# Fitting an antibody to an exposed helix on a nucleotidyltransferase

This site asks a binder to cover oily side chains while accommodating the polar groups scattered among them. The target, a predicted nucleotidyltransferase from Actinomycetaceae, presents a helix with exposed aromatic and aliphatic residues. Beside it lie strands and loops where hydrophobic surface sits next to charges of both signs. Displacing water from the nonpolar patches is favorable, but burying a charge without a partner is costly.

Target sequence: MPASLSCVLVGIAAEKIPSLEQLQAAEEDIRDAIKNHKGTGQFWVFGSVARGEATSSSDYDLLVEFLPGASYFNLTALEIQLSEMLGHRVDVMSSKSEGYAADHARSQAVSVDHDRSF

Starting antibody Fv: VH: EVQLVQSGAEVKKPGASVKVSCKASGYTFTDSPIHWVRQAPGQGLEWIGGIITEYGQTKYRQKFQGRVTMTADTSTSTVYMELSSLRSEDTAVYYCARAVVQSDSSGIAIFADVWGQGTLVTVSS VL: DVQVTQSPSSLSASVGDRVTITCRSSQSVLDSDGSSSLSWYLHKPGKAPQLLIYEISNRASGVPDRFSGSGSGTDFTLTISSLQPEDFATYYCMQERRFTLTFGQGTKVEIK

Predicted complex (target, then binder):
């Protein structure tokens, strides 16, 4: 059985609903992408995935910690790379953003860290 | 002076490819993305896609996904857009445009402040 | 996907007239998930598009003060307070969201 057939079947299942499980499986690749875009590697999940309410049309919503000197286009490039990696739209917000939306995101944010156990 | 200078007009047959260049000057090339926008005869402006020149990351309008490739050469400050499998509907003037960001207390705005002169691509049999 | 609709599609006007063009987007610029912005462009045949207004109401450098933009949420307006001969052109609104540009279909302003 060619590995490409197995990857296609897994890809179809993974494309249906955004999940914490997909983020956990891709954790190291996500951290590496963040580091390549002037981030620290640290990220958190918020929004419908964090609440367990995701549907097939849901986005991944991520808080990301950026290094000093990162620009808006570092964030944008990261969004594009992660969206291609995960097969779903990814919205990135800086963990240091100000305002109601950022405060709300931080209040519901969860880590995918192995030690947290969910 | 910030400028975007595009390559000259092209005449192509259906099924061929075209590669249009856009050379930037007067600013730090890697600070600003470049978008490509076209206008077919009698039509409005249509976004094709964009490239973040610092990383080479691209995003394409879905209808062009699989037919368009954008690349950046930082050593020459030039972006290229290649459109393959050309059809007569691809006859248009193709523009490159620099995206800039402006931020203030109300948010972040992204807009296209400088445009290339346009490149006519004609697809005919 | 974001959809942007302009009104009217075309209009005829005389020099000195006040012209109003509207733009409606399916996606609010007040979206809680980040940046989204609305800008206006002028386009004449044979010339590159020209930025007029960015971030809803800010005039780009060199743009005369007869051009003004307003609006919020999903509804936006470009106003030309006293039309000049050089203002006969096609006008486009554009919304940027998530590195995607969406143009309205355009409003052609023609001399009467």
């Amino acid at each position: 059985m060619p590995a490409s057939l197995s990857c296609v079947l897994v890809g179809i299942a993974a494309e249906k609903i955004p999940s914490l499980e997909q983020l956990q499986a891709a954790e190291e690749d996500i951290r590496d992408a963040i580091k390549n875009h002037k981030g620290t590697g640290q990220f958190w999940v918020f929004g419908s995935v964090a609440r367990g309410e995701a549907t097939s049309s849901s986005d991944y919503d991520l808080l990301v910690e950026f290094l000093p000197g990162a620009s808006y286009f570092n964030l944008t490039a990261l969004e594009i790379q992660l969206s291609e990696m995960l097969g779903h739209r990814v919205d990135v917000m800086s963990s240091k953003s100000e305002g109601y939306a950022a405060d709300h995101a931080r209040s519901q944010a969860v880590s995918v860290d192995h030690d947290r156990s969910f | 002076e910030v400028q975007l200078v595009q390559s000259g007009a092209e005449v192509k047959k259906p099924g061929a490819s075209v590669k249009v260049s856009c050379k930037a000057s007067g600013y730090t090339f890697t600070d600003s993305p470049i978008h490509w926008v076209r206008q077919a005869p009698g039509q409005g402006l249509e976004w094709i896609g964009g490239i973040i020149t610092e990383y080479g990351q691209t995003k394409y309008r879905q209808k062009f996904q699989g037919r368009v490739t954008m690349t950046a050469d930082t050593s020459t400050s030039t972006v290229y857009m290649e459109l393959s499998s050309l059809r007569s509907e691809d006859t248009a003037v193709y523009y490159c445009a620099r995206a800039v960001v402006q931020s203030d207390s109300s948010g972040i705005a992204i807009f296209a402040d400088v445009w290339g002169q346009g490149t006519l691509v004609t697809v005919s049999s | 996907d974001v959809q942007v609709t302009q009104s009217p599609s075309s209009l005829s006007a005389s020099v000195g007239d006040r012209v109003t063009i509207t733009c409606r987007s399916s996606q609010s610029v007040l979206d809680s998930d980040g940046s989204s912005s609305l800008s206006w462009y002028l386009h004449k045949p044979g010339k590159a598009p020209q930025l007029l207004i960015y971030e809803i109401s800010n005039r780009a450098s060199g743009v005369p003060d007869r051009f003004s933009g307003s609006g919020s949420g999903t509804d936006f307006t470009l106003t030309i307070s006293s039309l000049q001969p050089e203002d006969f052109a096609t006008y486009y609104c554009m919304q940027e969201r998530r590195f995607t540009l969406t143009f309205g279909q355009g409003t052609k302003v023609e001399i009467k």

All structures and binding outcomes here are computational predictions, and none has been measured. Antibody residues are marked HC for the heavy chain or LC for the light chain, and unmarked residues belong to the target. Numbering runs sequentially along each chain, not by an antibody scheme. Each variant is built on the running best and compared with it.

## CDR-L3, between strand and helix

The first substitution, LC R98N, is expected to hurt binding. In the starting design, the arginine forms a salt bridge with D91 on a target strand and lies against R89 despite their shared positive charge. Asparagine is shorter and neutral, so it probably gives up both the reach and the ion pair, although the variant has no reliable pose in which to check this.

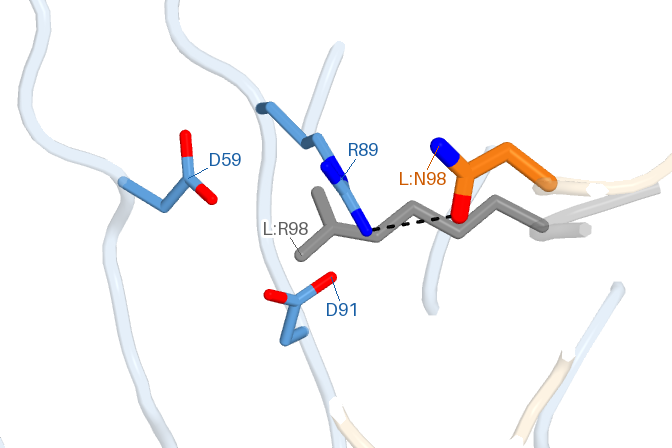
LC R98N is shown with the old side chain in gray, the new one in orange, and target D59, R89 and D91 in blue. These views use one predicted model apiece and draw its polar contacts as dashes; only those that persist from model to model count as bonds in the text.

Next door, LC F99M is also expected to hurt. The phenylalanine rests on T76 and I80, one turn apart on the target helix. With methionine, the antibody cannot be placed with confidence. A flexible chain may cover this patch less well than a rigid ring.

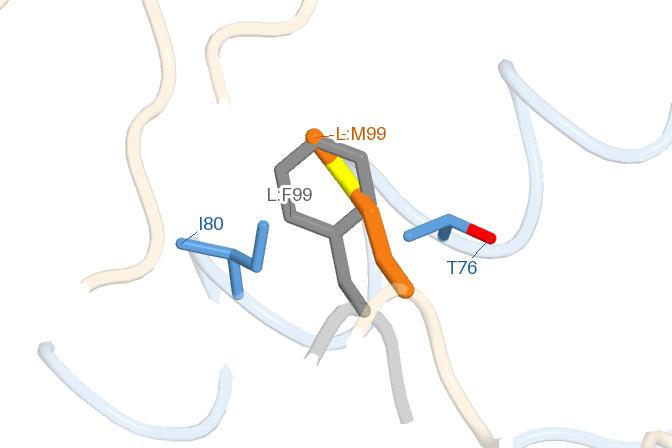
LC F99M appears beside target T76 and I80.

## CDR-H2 and the edges of the interface

HC K59Y is predicted to hurt. The lysine, in CDR-H2, leans on I80, presumably through the hydrocarbon part of its side chain. A broad tyrosine ring may fit poorly in that space, but the modelled complex is too uncertain to show its contacts.

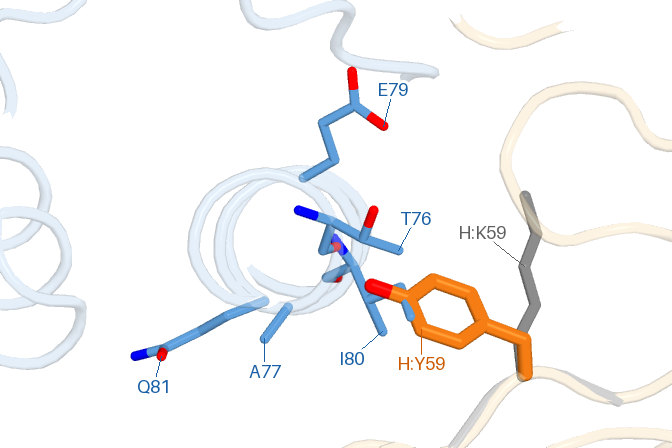
HC K59Y is overlaid on the earlier design's pose, with target T76, A77, E79, I80 and Q81.

Combining HC E54R with LC S32R is expected to hurt as well. Both original residues are peripheral: the glutamate grazes K38 and N74, and the serine, in CDR-L1, just reaches A101. The pair adds considerable positive charge, which could be unwelcome near K38. No dependable pose emerges, and neither substitution can be blamed individually.

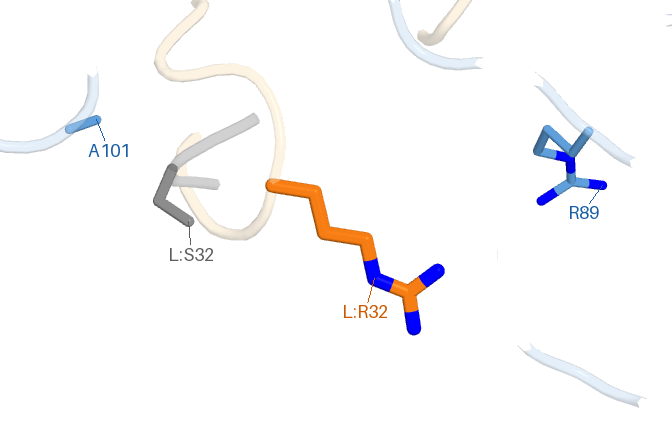
LC S32R is overlaid on the earlier design's pose, with target R89 and A101.

Near the base of CDR-H3, HC V100Y is expected to hurt. The valine only brushes F73, and the tyrosine variant's placement is uncertain, so target contacts do not explain the result. The starting design remains the running best.

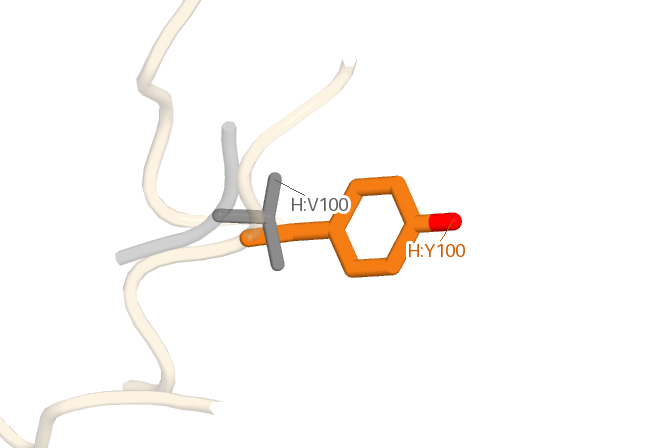
HC V100Y is shown with no target residue near enough to draw.

Back in CDR-H2, HC Q57V is expected to help a great deal. The glutamine touches A77 and hydrogen-bonds to Q81. Valine gives up that bond but sits against A77, I80 and Q81, while nearby HC E54 gains a hydrogen bond to N74. A compact nonpolar group plausibly suits this helix face better than a flexible amide whose hydrogen bond competes with water. This variant becomes the running best.

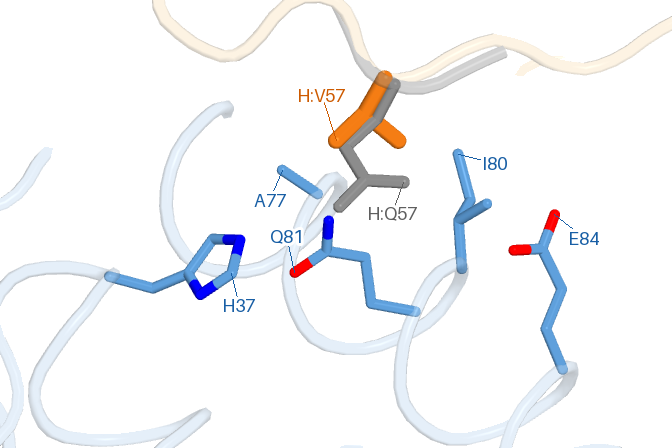
HC Q57V is shown with target H37, A77, I80, Q81 and E84.

## The aromatic pair and the neighboring strands

In CDR-H3, HC V101I is predicted to hurt. Valine contacts F73, whereas isoleucine reaches both Y72 and F73, the adjacent aromatics at the start of the helix. The contacts give no clear reason for the decline, and touching more of the target evidently does not guarantee a better prediction. The substitution is dropped.

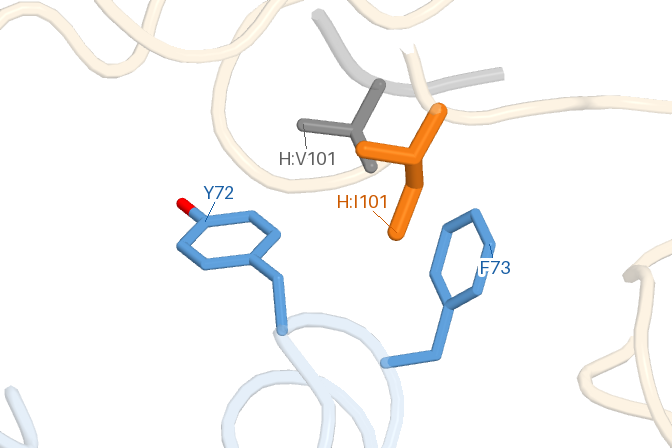
HC V101I appears next to target Y72 and F73.

Together, LC D33F and LC E96Q are expected to help. Neither original carboxylate has a consistent target contact. The new phenylalanine in CDR-L1 lies across F46, D91 and M93, and the glutamine in CDR-L3 hydrogen-bonds to Y72. The heavy chain adjusts too: HC A99 meets F73 and HC F111 meets both aromatics, while HC I110 loses its contact with Y72.

The gain could come from covering nonpolar surface, from the new hydrogen bond, or from removing negative charge near D91. The two contributions cannot be separated, and both substitutions pass into the running best.

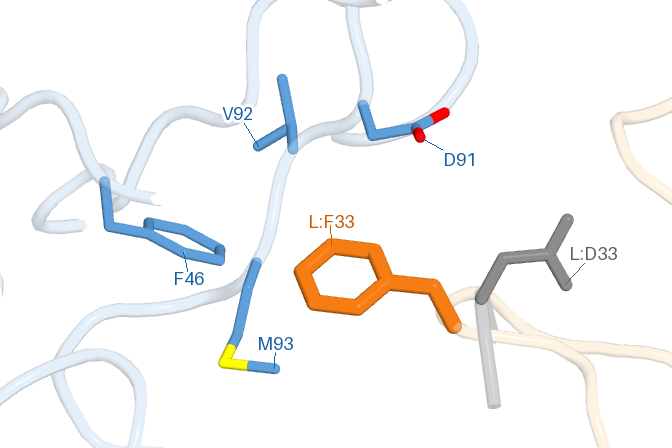
LC D33F is shown with target F46, D91, V92 and M93.

## The central face of the helix

The pair HC P33W and HC I52L is expected to hurt badly. The CDR-H1 proline sits against F73, and the CDR-H2 isoleucine covers T76 and A77. The variant has no trustworthy pose. Tryptophan adds much bulk and removes proline's backbone constraint, while leucine moves the side chain's branch point, so either could disturb a close fit.

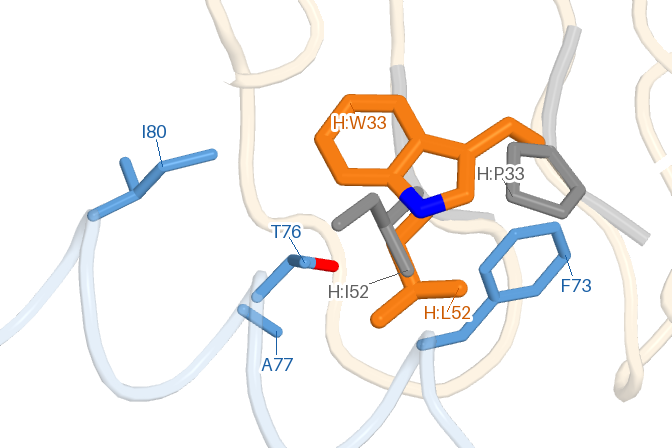
HC P33W and HC I52L are shown with target F73, T76, A77 and I80.

HC Y55W with LC F99H is likewise predicted to hurt severely. The tyrosine bridges H37 and A77 and hydrogen-bonds to N74, and in the running best the phenylalanine contacts T76. Tryptophan is larger and lacks the hydroxyl, while histidine is smaller and more polar than phenylalanine. Either mismatch might matter, but the new rings cannot be located reliably.

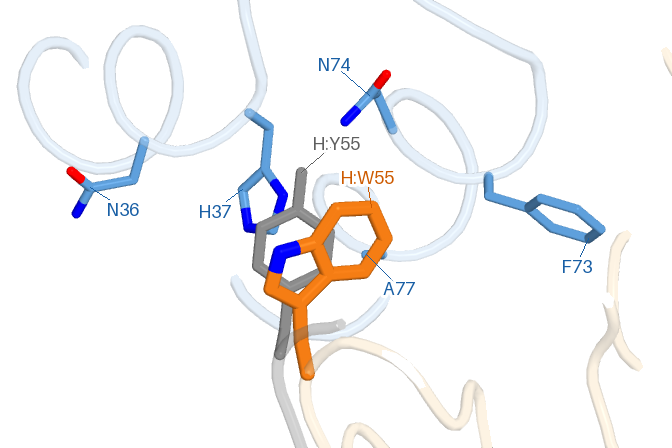
HC Y55W appears among target N36, H37, F73, N74 and A77.

Making HC I52Q and HC Y55F at once is expected to hurt greatly. The first puts an amide where isoleucine covers T76 and A77. The second keeps the ring that meets H37 and A77 but removes the hydroxyl available to N74. The binding geometry becomes uncertain, so lost packing and a lost hydrogen bond both remain possible causes. None of these three pairs is kept.

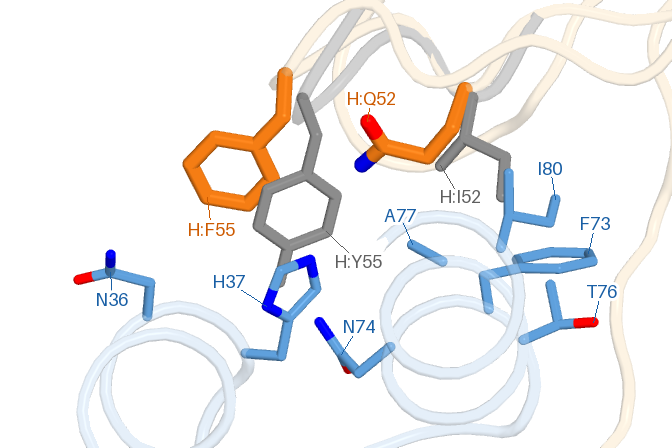
HC I52Q and HC Y55F are overlaid on the earlier design's pose, with target N36, H37, F73, N74, T76, A77 and I80.

## The helix flanks and the charged patch

A variant carrying HC T58M and LC S35F is expected to hurt. Direct contacts change little: methionine skims I80 as threonine does, and phenylalanine touches Y72 as serine does. In CDR-H3, however, HC A99 and HC F111 lose their contacts with the aromatic pair, while HC I110 regains Y72. The added bulk may shift the interface without reaching any new partner, and the running best is unchanged.

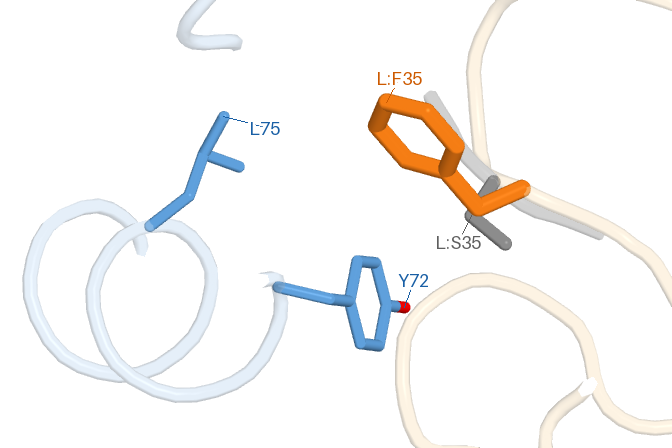
LC S35F is shown beside target Y72 and L75.

HC V57M combined with LC R98Y is expected to hurt sharply. Methionine touches A77 and I80, where the valine in the running best touches only I80. Tyrosine lies against R89 and D91 and hydrogen-bonds to D59, but the salt bridge to D91 is gone. HC A99 and HC F111 again leave the aromatics, and new contacts from HC I108 to Y72 and LC F99 to I80 apparently do not compensate.

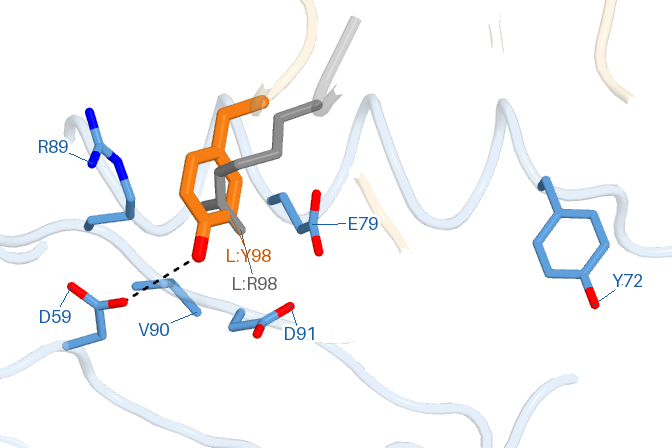
LC R98Y is shown with target D59, Y72, E79, R89, V90 and D91.

On its own, in the same running best, LC R98Y is expected to hurt, though by less than the pair. Tyrosine still meets R89 and D91, this time without the bond to D59. HC A99 and HC F111 lose their aromatic contacts, while HC I110 picks up Y72 and LC F99 picks up I80.

Since asparagine and tyrosine both fare worse than arginine, the salt bridge probably outweighs any repulsion from R89. The comparison also suggests that HC V57M adds a cost of its own, at least alongside the tyrosine. Neither substitution is carried forward.

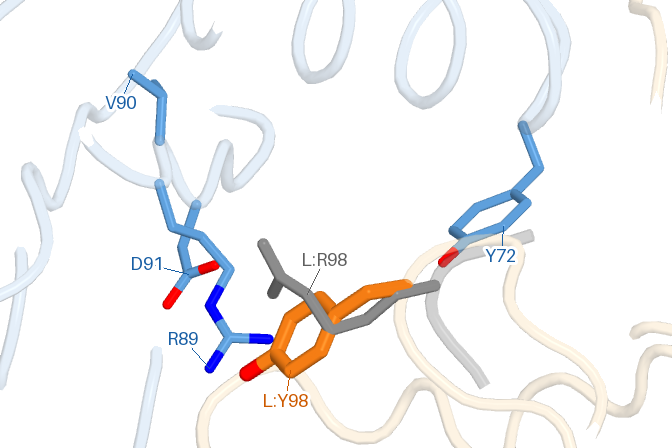
LC R98Y appears with target Y72, R89, V90 and D91.

## The amino end of the helix

HC V101E is expected to help. Where valine touches only F73, glutamate runs along S71, Y72 and F73 and hydrogen-bonds to the backbone of Y72. HC I110 takes over contact with both aromatics from HC F111, and HC K59 leaves I80.

Backbone NH groups in the first turn of a helix lack partners within that helix, which makes them natural donors to a carboxylate. Such capping would explain why glutamate is favored here while isoleucine, which also reaches Y72 but has no polar group, is not. The substitution is kept.

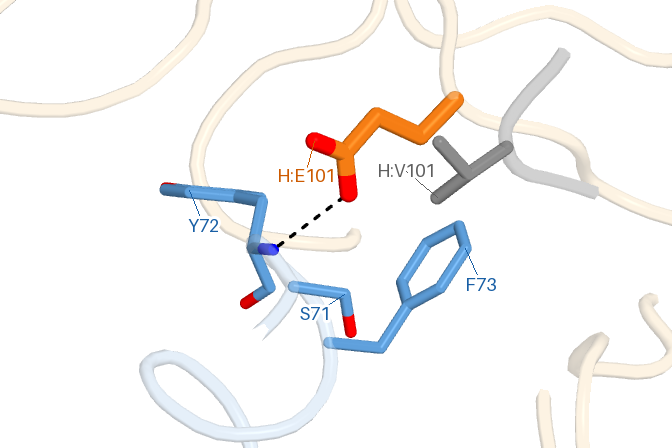
HC V101E is shown with target S71, Y72 and F73.

## The assembled interface

The best design overall carries HC Q57V, HC V101E, LC D33F and LC E96Q. It is predicted to bind far better than the start, and its interface is modelled with confidence.

Final antibody Fv: VH: EVQLVQSGAEVKKPGASVKVSCKASGYTFTDSPIHWVRQAPGQGLEWIGGIITEYGVTKYRQKFQGRVTMTADTSTSTVYMELSSLRSEDTAVYYCARAVEQSDSSGIAIFADVWGQGTLVTVSS VL: DVQVTQSPSSLSASVGDRVTITCRSSQSVLDSFGSSSLSWYLHKPGKAPQLLIYEISNRASGVPDRFSGSGSGTDFTLTISSLQPEDFATYYCMQQRRFTLTFGQGTKVEIK

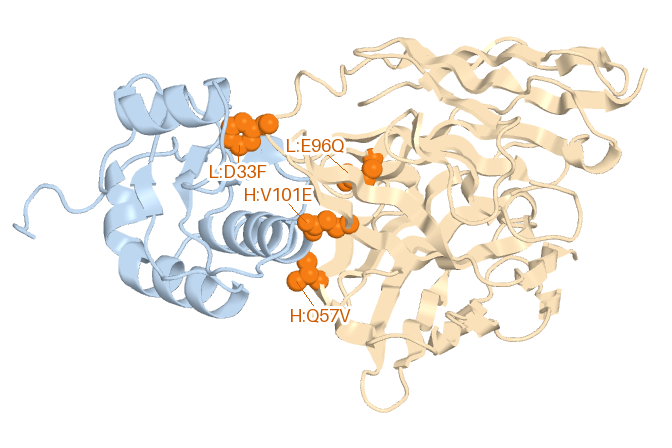
The whole final complex shows the target in pale blue, the antibody in pale orange, and the side chains that differ from the start as orange spheres.

## What this target wants from a binder

The predictions favor close-fitting nonpolar cover along the helix. HC P33, HC A99 and HC I110 gather around F73, with HC I110 and the small LC S35 against Y72. HC I52 and the ring of LC F99 cover T76, and a compact HC V57 suits A77 and I80. On the neighboring surface, the aromatic LC F33 covers F46 and M93, although its predicted benefit is seen only together with LC Q96.

Polar groups are favored where they have specific partners. These are the carboxylate of HC E101 at the backbone of Y72, the amide of LC Q96 at the same residue, and HC Y55 and HC E54 at N74. The charged patch favors the long, positive LC R98, which pairs with both E79 and D91 in the final model.

The predictions argue against removing that arginine, trading the LC F99 ring for methionine, or placing tyrosine at HC K59 or HC V100. They also disfavor adding arginines at the rim and reshaping HC P33, HC I52 or HC Y55, though that evidence comes only from paired substitutions. Overall, they favor side chains matched to the local shape and hydrogen-bonding needs over those that simply add bulk.